# Design review: a minibinder against a Bifidobacterium phage protein

The target is a phage protein from Bifidobacterium, and the sequence here may be one domain of it. Its site consists mostly of loops and helical segments, rich in histidine and in small residues such as glycine, serine, threonine and alanine.

Target sequence: MSTKPTDETRRIVQRRDRYRCAICDRETGSHWSGDSIHHREPRSHPFDRLHQPENLLQLCGSGTTGCHGWVHAHPARAYRLGYLVHTGKDPATIPVYYRTGGWQQLNKDGTRHPCPPPEDLPAHIDIKKGDQ

Starting binder, 92 residues: MEFESKEELLKEMKIVAKRFKKAGISEEEQEEIYEGFIEMDEENFEEYLGDGSSDKENARNLLYMLLTEAVDEFGLSKKEAIEIFKDILKKV

Co-folded model of the target and the binder:
Amino acid sequence: MSTKPTDETRRIVQRRDRYRCAICDRETGSHWSGDSIHHREPRSHPFDRLHQPENLLQLCGSGTTGCHGWVHAHPARAYRLGYLVHTGKDPATIPVYYRTGGWQQLNKDGTRHPCPPPEDLPAHIDIKKGDQ
Amino acid sequence: MEFESKEELLKEMKIVAKRFKKAGISEEEQEEIYEGFIEMDEENFEEYLGDGSSDKENARNLLYMLLTEAVDEFGLSKKEAIEIFKDILKKV
């Protein structure tokens, strides 16, 4: 199985996410620790669409720095906001919260569309606040 | 994979090791964290992840991600990955 997304898929995800971090909305290339494409459902649990657009997010930083690092440091909140997806769930069915654009579902064709908040979550989220 | 090379993984381990020192994770707490990684598997790993409510939990969660990458993507055993991190932690 491929270990990373194709260049074409990376470009699709970058364009879908408007070359901005989903969490902080910084433009790609502006973060001191770079940018990365984050896998919502982890690579350690391979599945057919592991490297496809609905499982991928544009984030600033590395796996340990920036917003990408924040996701891995705060898994419970990341699951609630859709930045992580539990094993066995279809990422296209799990809403993800963008700082600009709000709640979105990520389509398998590499687009996204607005959707209602998940149960028990508001339409407007202060993404990092509330973790204590 | 989150990292394209073992060198990149080691650089990220150093970042997390500094977070361990800053968070004040004791040697006893470190050993509990390593034992947790040894005991976790595909079916129970979420039980070992915290909600990220403290600096200690944040650092532990990041380490578990790095150790998982070391094992799954770079062919290390769990013990080998832990020993590499322990060596890095001694030097930061």

All structures and binding effects described here are computed, and none is measured.

Initially, the binder's helix 1 meets the target's S62–T65 loop, while helix 3 reaches that loop, R43 and the H72–P75 stretch. The binder's N-terminus lies by target T3, R43 and H68, and a binder loop touches target H45, P75 and H86. Each mutant is made from and compared with the reference, meaning the best design so far.

## E12N/E42M

E12N/E42M versus the starting reference: the predicted advantage goes to the reference. In helix 1, binder E12 hydrogen-bonds to target S62 and to both the side chain and backbone of T64. The shorter asparagine bonds only to the T64 side chain. In the binder loop, methionine loses most of E42's contact with target H45. Either loss could contribute.

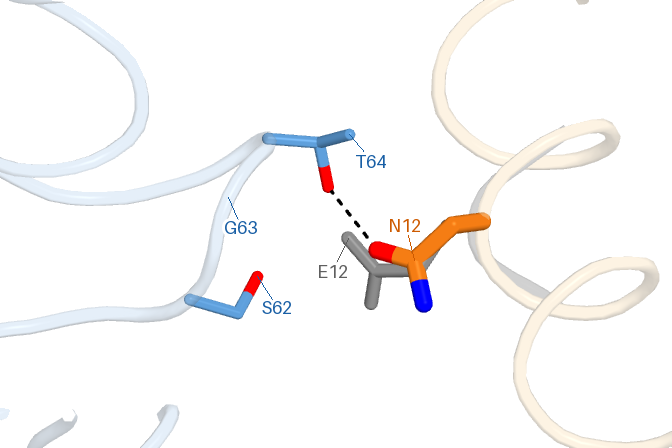
E12N beside target S62, G63 and T64, with the old side chain gray, the new one orange and target residues blue. Only one of the repeated predictions is pictured each time, with dashes for its possible hydrogen bonds; the description keeps to bonds found in a majority of the models.

## E12Y

E12Y yields a binder predicted to grip the target far less firmly than the reference. The mutant cannot be placed reliably, so its contacts are unknown. A bulky ring probably cannot reproduce the carboxylate's hydrogen bonds to target S62 and T64.

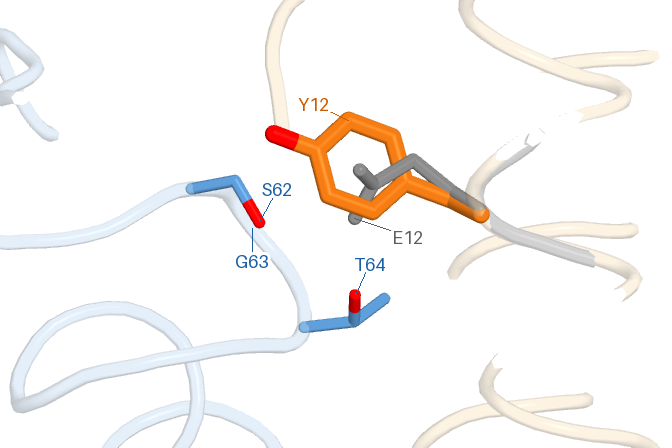
E12Y laid onto the reference pose, near target S62, G63 and T64.

## F45N

With F45N, the modelled hold on the target is about the same. Neither side chain at this binder loop position touches the target consistently, which may explain the tolerance. F45 stays.

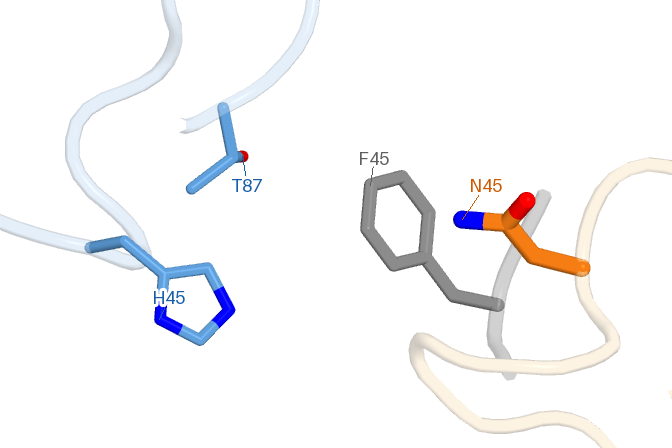
F45N with target H45 and T87.

## E2S

Given E2S, binding is expected to be essentially unaltered. Near the binder's N-terminus, E2 hydrogen-bonds to target H68, whereas serine bonds to and rests against target R43. One polar contact seems to compensate for the other, and the starting design remains the reference.

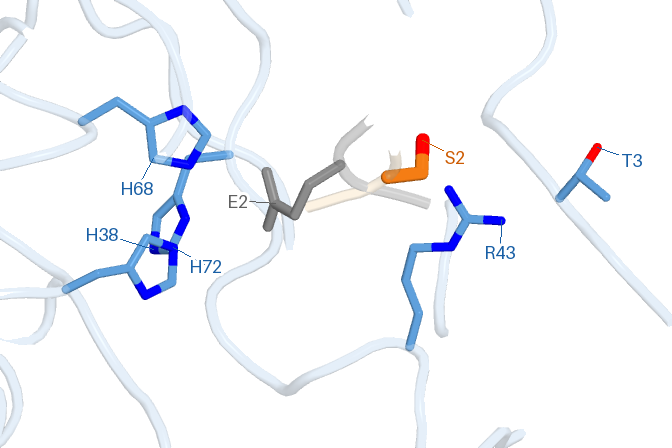
E2S among target T3, R43 and H68.

## M65Y/D72H

If we introduce M65Y/D72H, we see tighter predicted binding. Both positions lie in helix 3. Tyrosine covers target G63 and H72, as methionine does, while the binder's new H72 settles against target S44, which aspartate only grazes. Binder E4 also gains a salt bridge to target K4. The rings may offer broader packing surfaces, but neither mutation can take the credit alone. This mutant becomes the reference.

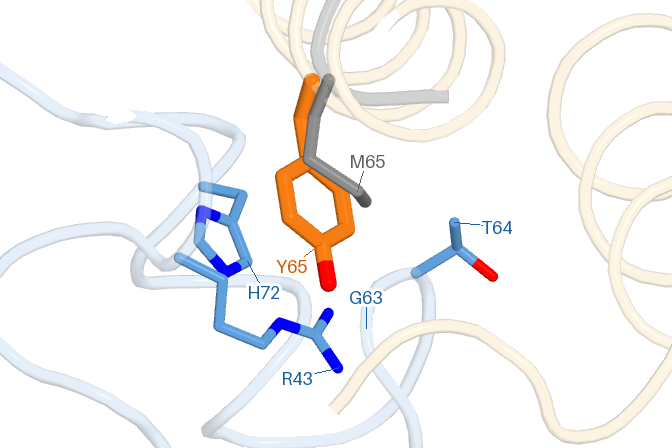
M65Y with target R43, G63, T64 and H72.

## E42L/Y65Q

Set against E42L/Y65Q, the reference has a large predicted advantage. Glutamine hydrogen-bonds to target H72 but gives up tyrosine's contact with G63. Leucine loses E42's packing against target H45 and only brushes S44. New salt bridges from binder E2 to target R10 and R43 apparently cannot compensate.

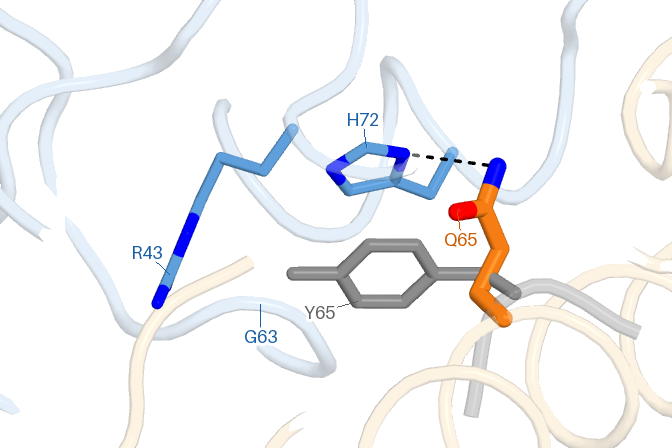
Y65Q with target R43, G63 and H72.

## M1G

M1G yields a binder computed to grip more firmly than the reference. The first residue's backbone trades a hydrogen bond to target R43 for one to the backbone of target T3, and binder E2 bonds to target H68. Glycine's flexibility may help the terminus settle. M1G is carried forward.

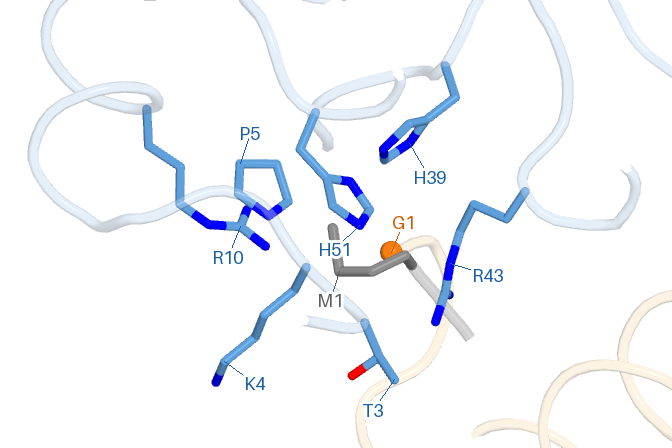
M1G near target T3, K4 and R43.

## E12R/E73R

The predicted effect of E12R/E73R is a much looser hold. Binder R12 still touches target T64 but makes none of glutamate's hydrogen bonds. In helix 3, R73 puts a positive charge beside target R43, where E73 forms a salt bridge. Both charge reversals plausibly hurt.

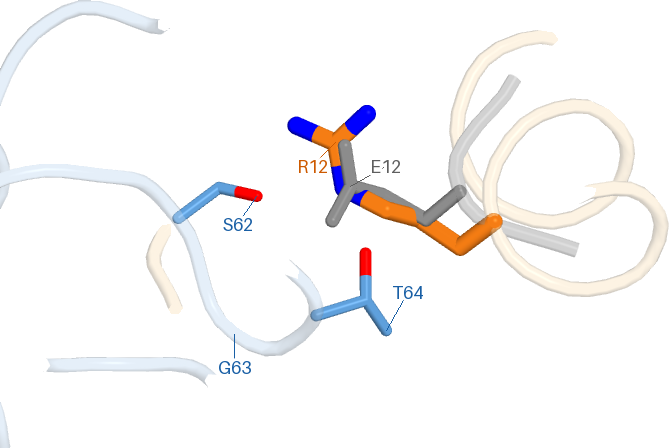
E12R beside target S62, G63 and T64.

## G1M/E73Q

Given G1M/E73Q, we expect diminished binding. Methionine moves the terminal backbone bond from target T3 back to R43, and neutral Q73 loses the salt bridge and most of its contact with that arginine. Because this also undoes a favorable mutation, the cost of E73Q itself is uncertain.

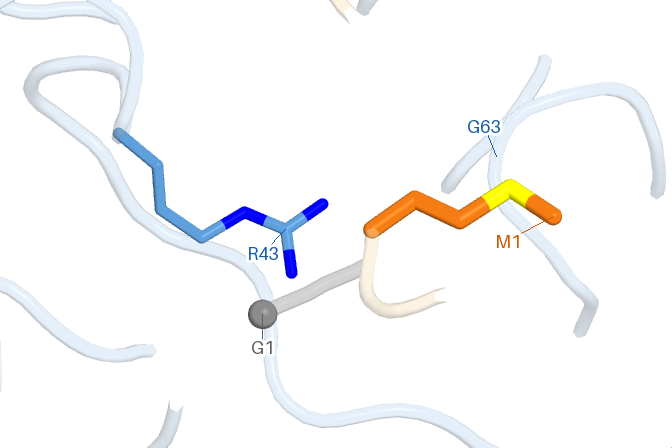
G1M near target R43 and G63, with the old binder laid onto the new pose.

## E4H

Introducing E4H leaves predicted binding steady. The binder's N-terminal loop loses both its salt bridge to target K4 and G1's bond to target T3, so neither appears essential. The benefit of G1 may therefore lie beyond that bond. E4 stays.

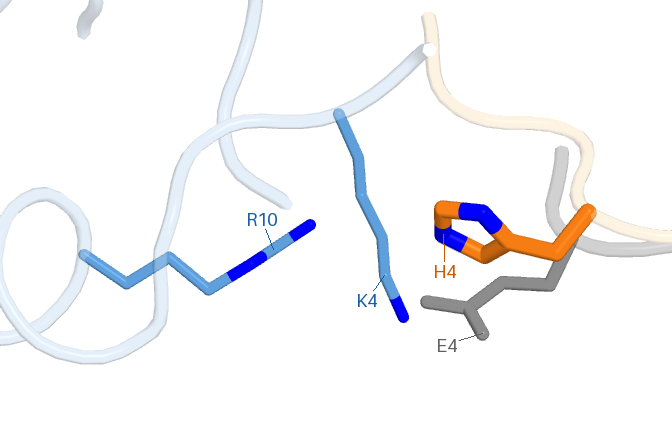
E4H with target K4 and R10.

## L66N

L66N versus the reference is roughly a tie in predicted binding. Leucine in helix 3 leans on target T64, which asparagine scarcely reaches, and binder F3 picks up a contact with target G63. The leucine contact seems minor or replaceable. L66 is kept.

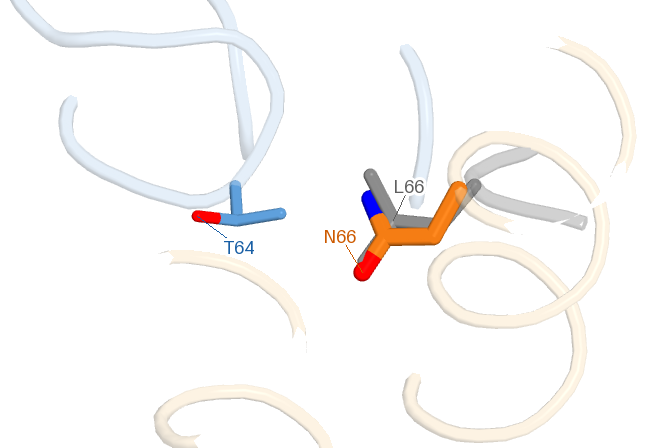
L66N beside target T64.

## E42L/Y65H

E42L/Y65H gives a binder with a less firm modelled grip than the reference. Like glutamine, histidine hydrogen-bonds to target H72 but leaves G63, while L42 loses glutamate's hydrogen bond to target H45. This fits a preference for tyrosine at binder position 65, but both replacements come with E42L, which could account for the loss instead.

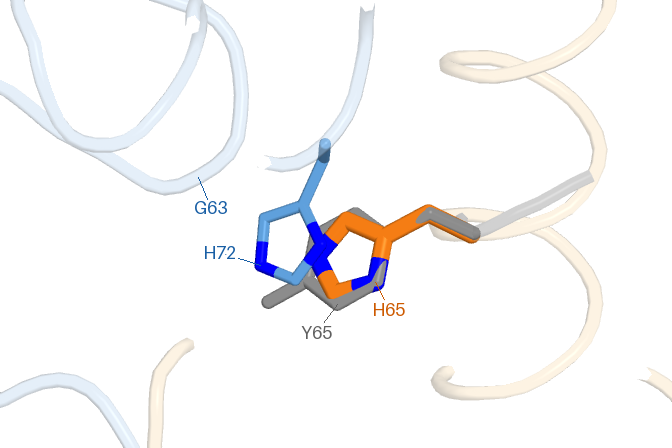
Y65H with target G63 and H72.

## H72Y

With binder H72Y, the computed hold is neither tighter nor looser. Either ring lies against target S44, suggesting that this contact does not need histidine's particular chemistry. The reference is unchanged.

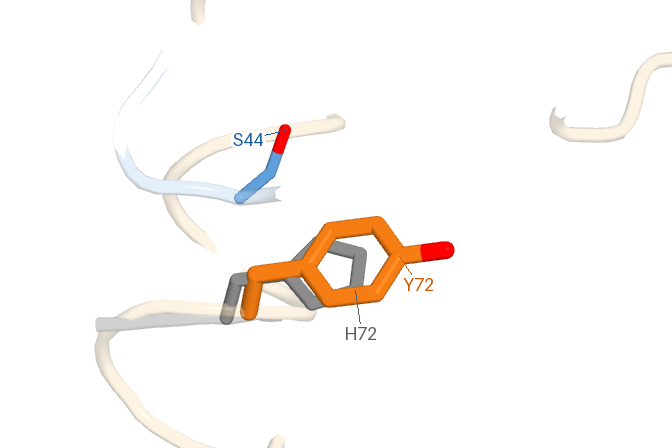
Binder H72Y beside target S44.

## E12V/L62K

Given E12V/L62K, predicted binding is greatly diminished, and the binder adopts a different pose. Valine cannot make E12's hydrogen bonds to target S62 and T64. In helix 3, L62 contacts target T64, G69, H72 and A73; lysine keeps only A73 of these and bonds to the backbones of target A73 and Q132. A lost polar anchor and a charge at a packed position could each displace the binder.

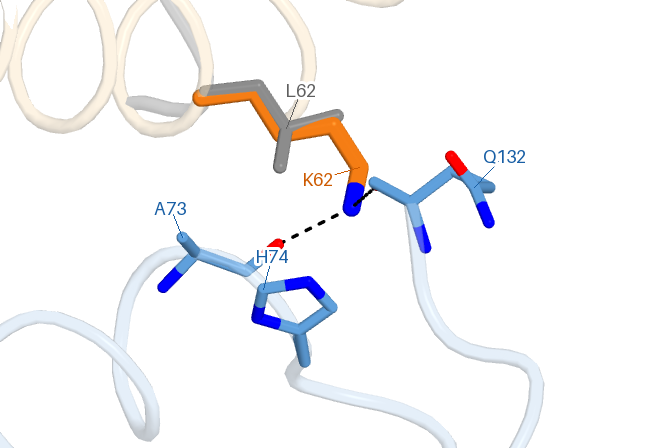
L62K with target A73, H74 and Q132, the old binder laid onto the new pose.

## N58Q/L62V

If we introduce N58Q/L62V, modelled binding tightens. In helix 3, the longer Q58 keeps asparagine's contact with target A73 and adds packing and a hydrogen bond to H74. The smaller V62 retains target T64 and A73 but leaves G69 and H72. Glutamine's reach is a plausible explanation, though this pair does not isolate it. Both mutations enter the reference.

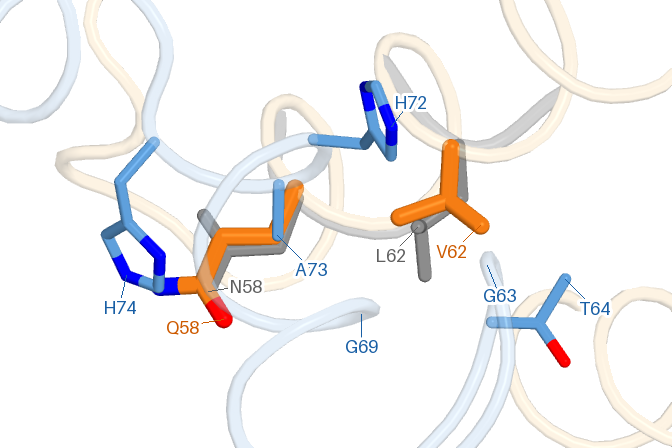
N58Q/L62V with target T64, G69, H72, A73 and H74.

## K11R/V62L

K11R/V62L and the reference come out about even in predicted binding. Neither lysine nor arginine at this helix 1 position engages the target steadily. Leucine recovers target G69 and H72 without evident benefit, which points toward N58Q as the source of the preceding gain, provided K11R is neutral. K11 and V62 stay.

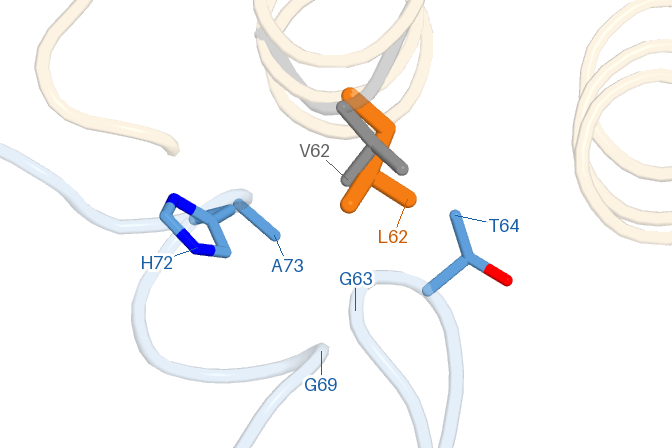
V62L with target T64, G69, H72 and A73.

## E2Y/D55E

E2Y/D55E yields a binder expected to grip about as firmly as the reference. Binder E2 now only skims the target, whereas tyrosine lies against target K4 and R43 and hydrogen-bonds to R10. Position 55 in helix 3 makes no lasting contact either way. The added contacts do not explain the tie, and neither mutation is kept.

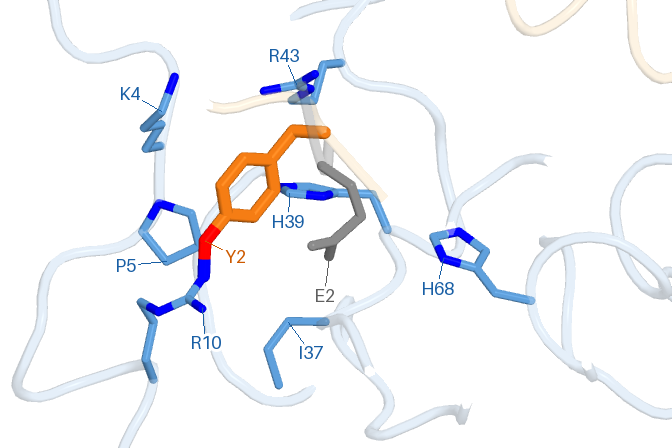
E2Y with target K4, R10 and R43.

## E2Y

E2Y alone has little effect on the predicted hold. Here tyrosine merely grazes target R43, replacing glutamate's faint contacts with S36, I37, R43 and H68. Its differing placement in the two mutants suggests a terminus with no fixed seat. The reference stands.

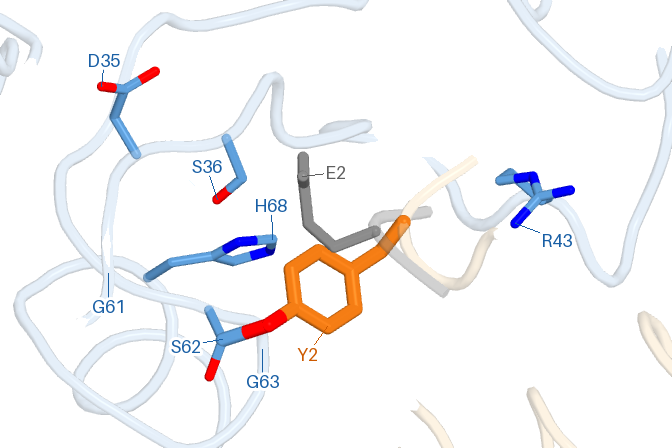
E2Y with target S36, R43 and H68.

## M1G/N58Q/L62V/M65Y/D72H

The best design overall carries these five mutations. It is predicted to bind far better than the start, and its interface is modelled with confidence.

Final sequence: GEFESKEELLKEMKIVAKRFKKAGISEEEQEEIYEGFIEMDEENFEEYLGDGSSDKEQARNVLYYLLTEAVHEFGLSKKEAIEIFKDILKKV

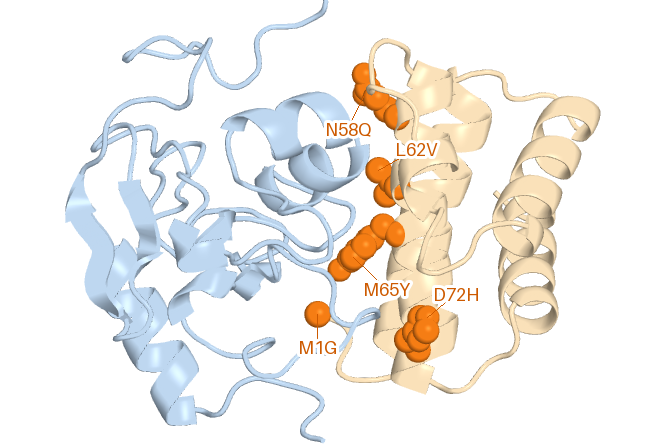
The final complex, with the target pale blue, the binder pale orange and side chains that differ from the start as orange spheres.

## What this target wants from a binder

The predictions most clearly favor glutamate at binder position 12, hydrogen-bonding to target S62 and T64. Every mutant replacing it fares worse, although only E12Y isolates the position.

Along helix 3, they favor glutamine at 58 reaching target H74, valine or leucine at 62 against target T64 and A73, and tyrosine at 65 over target G63 and H72, paired with a ring at 72 beside target S44. They also support glutamates at 42 and 73, facing target H45 and R43, on evidence from double mutants only. Glycine is favored over methionine at position 1, while binder positions 2, 4, 11, 45, 55 and 66 tolerate the substitutions tried.

The predictions argue against replacing E12 and, less directly, against a positive charge at 62 or 73, a hydrophobic residue at 42, or a smaller polar residue at 65.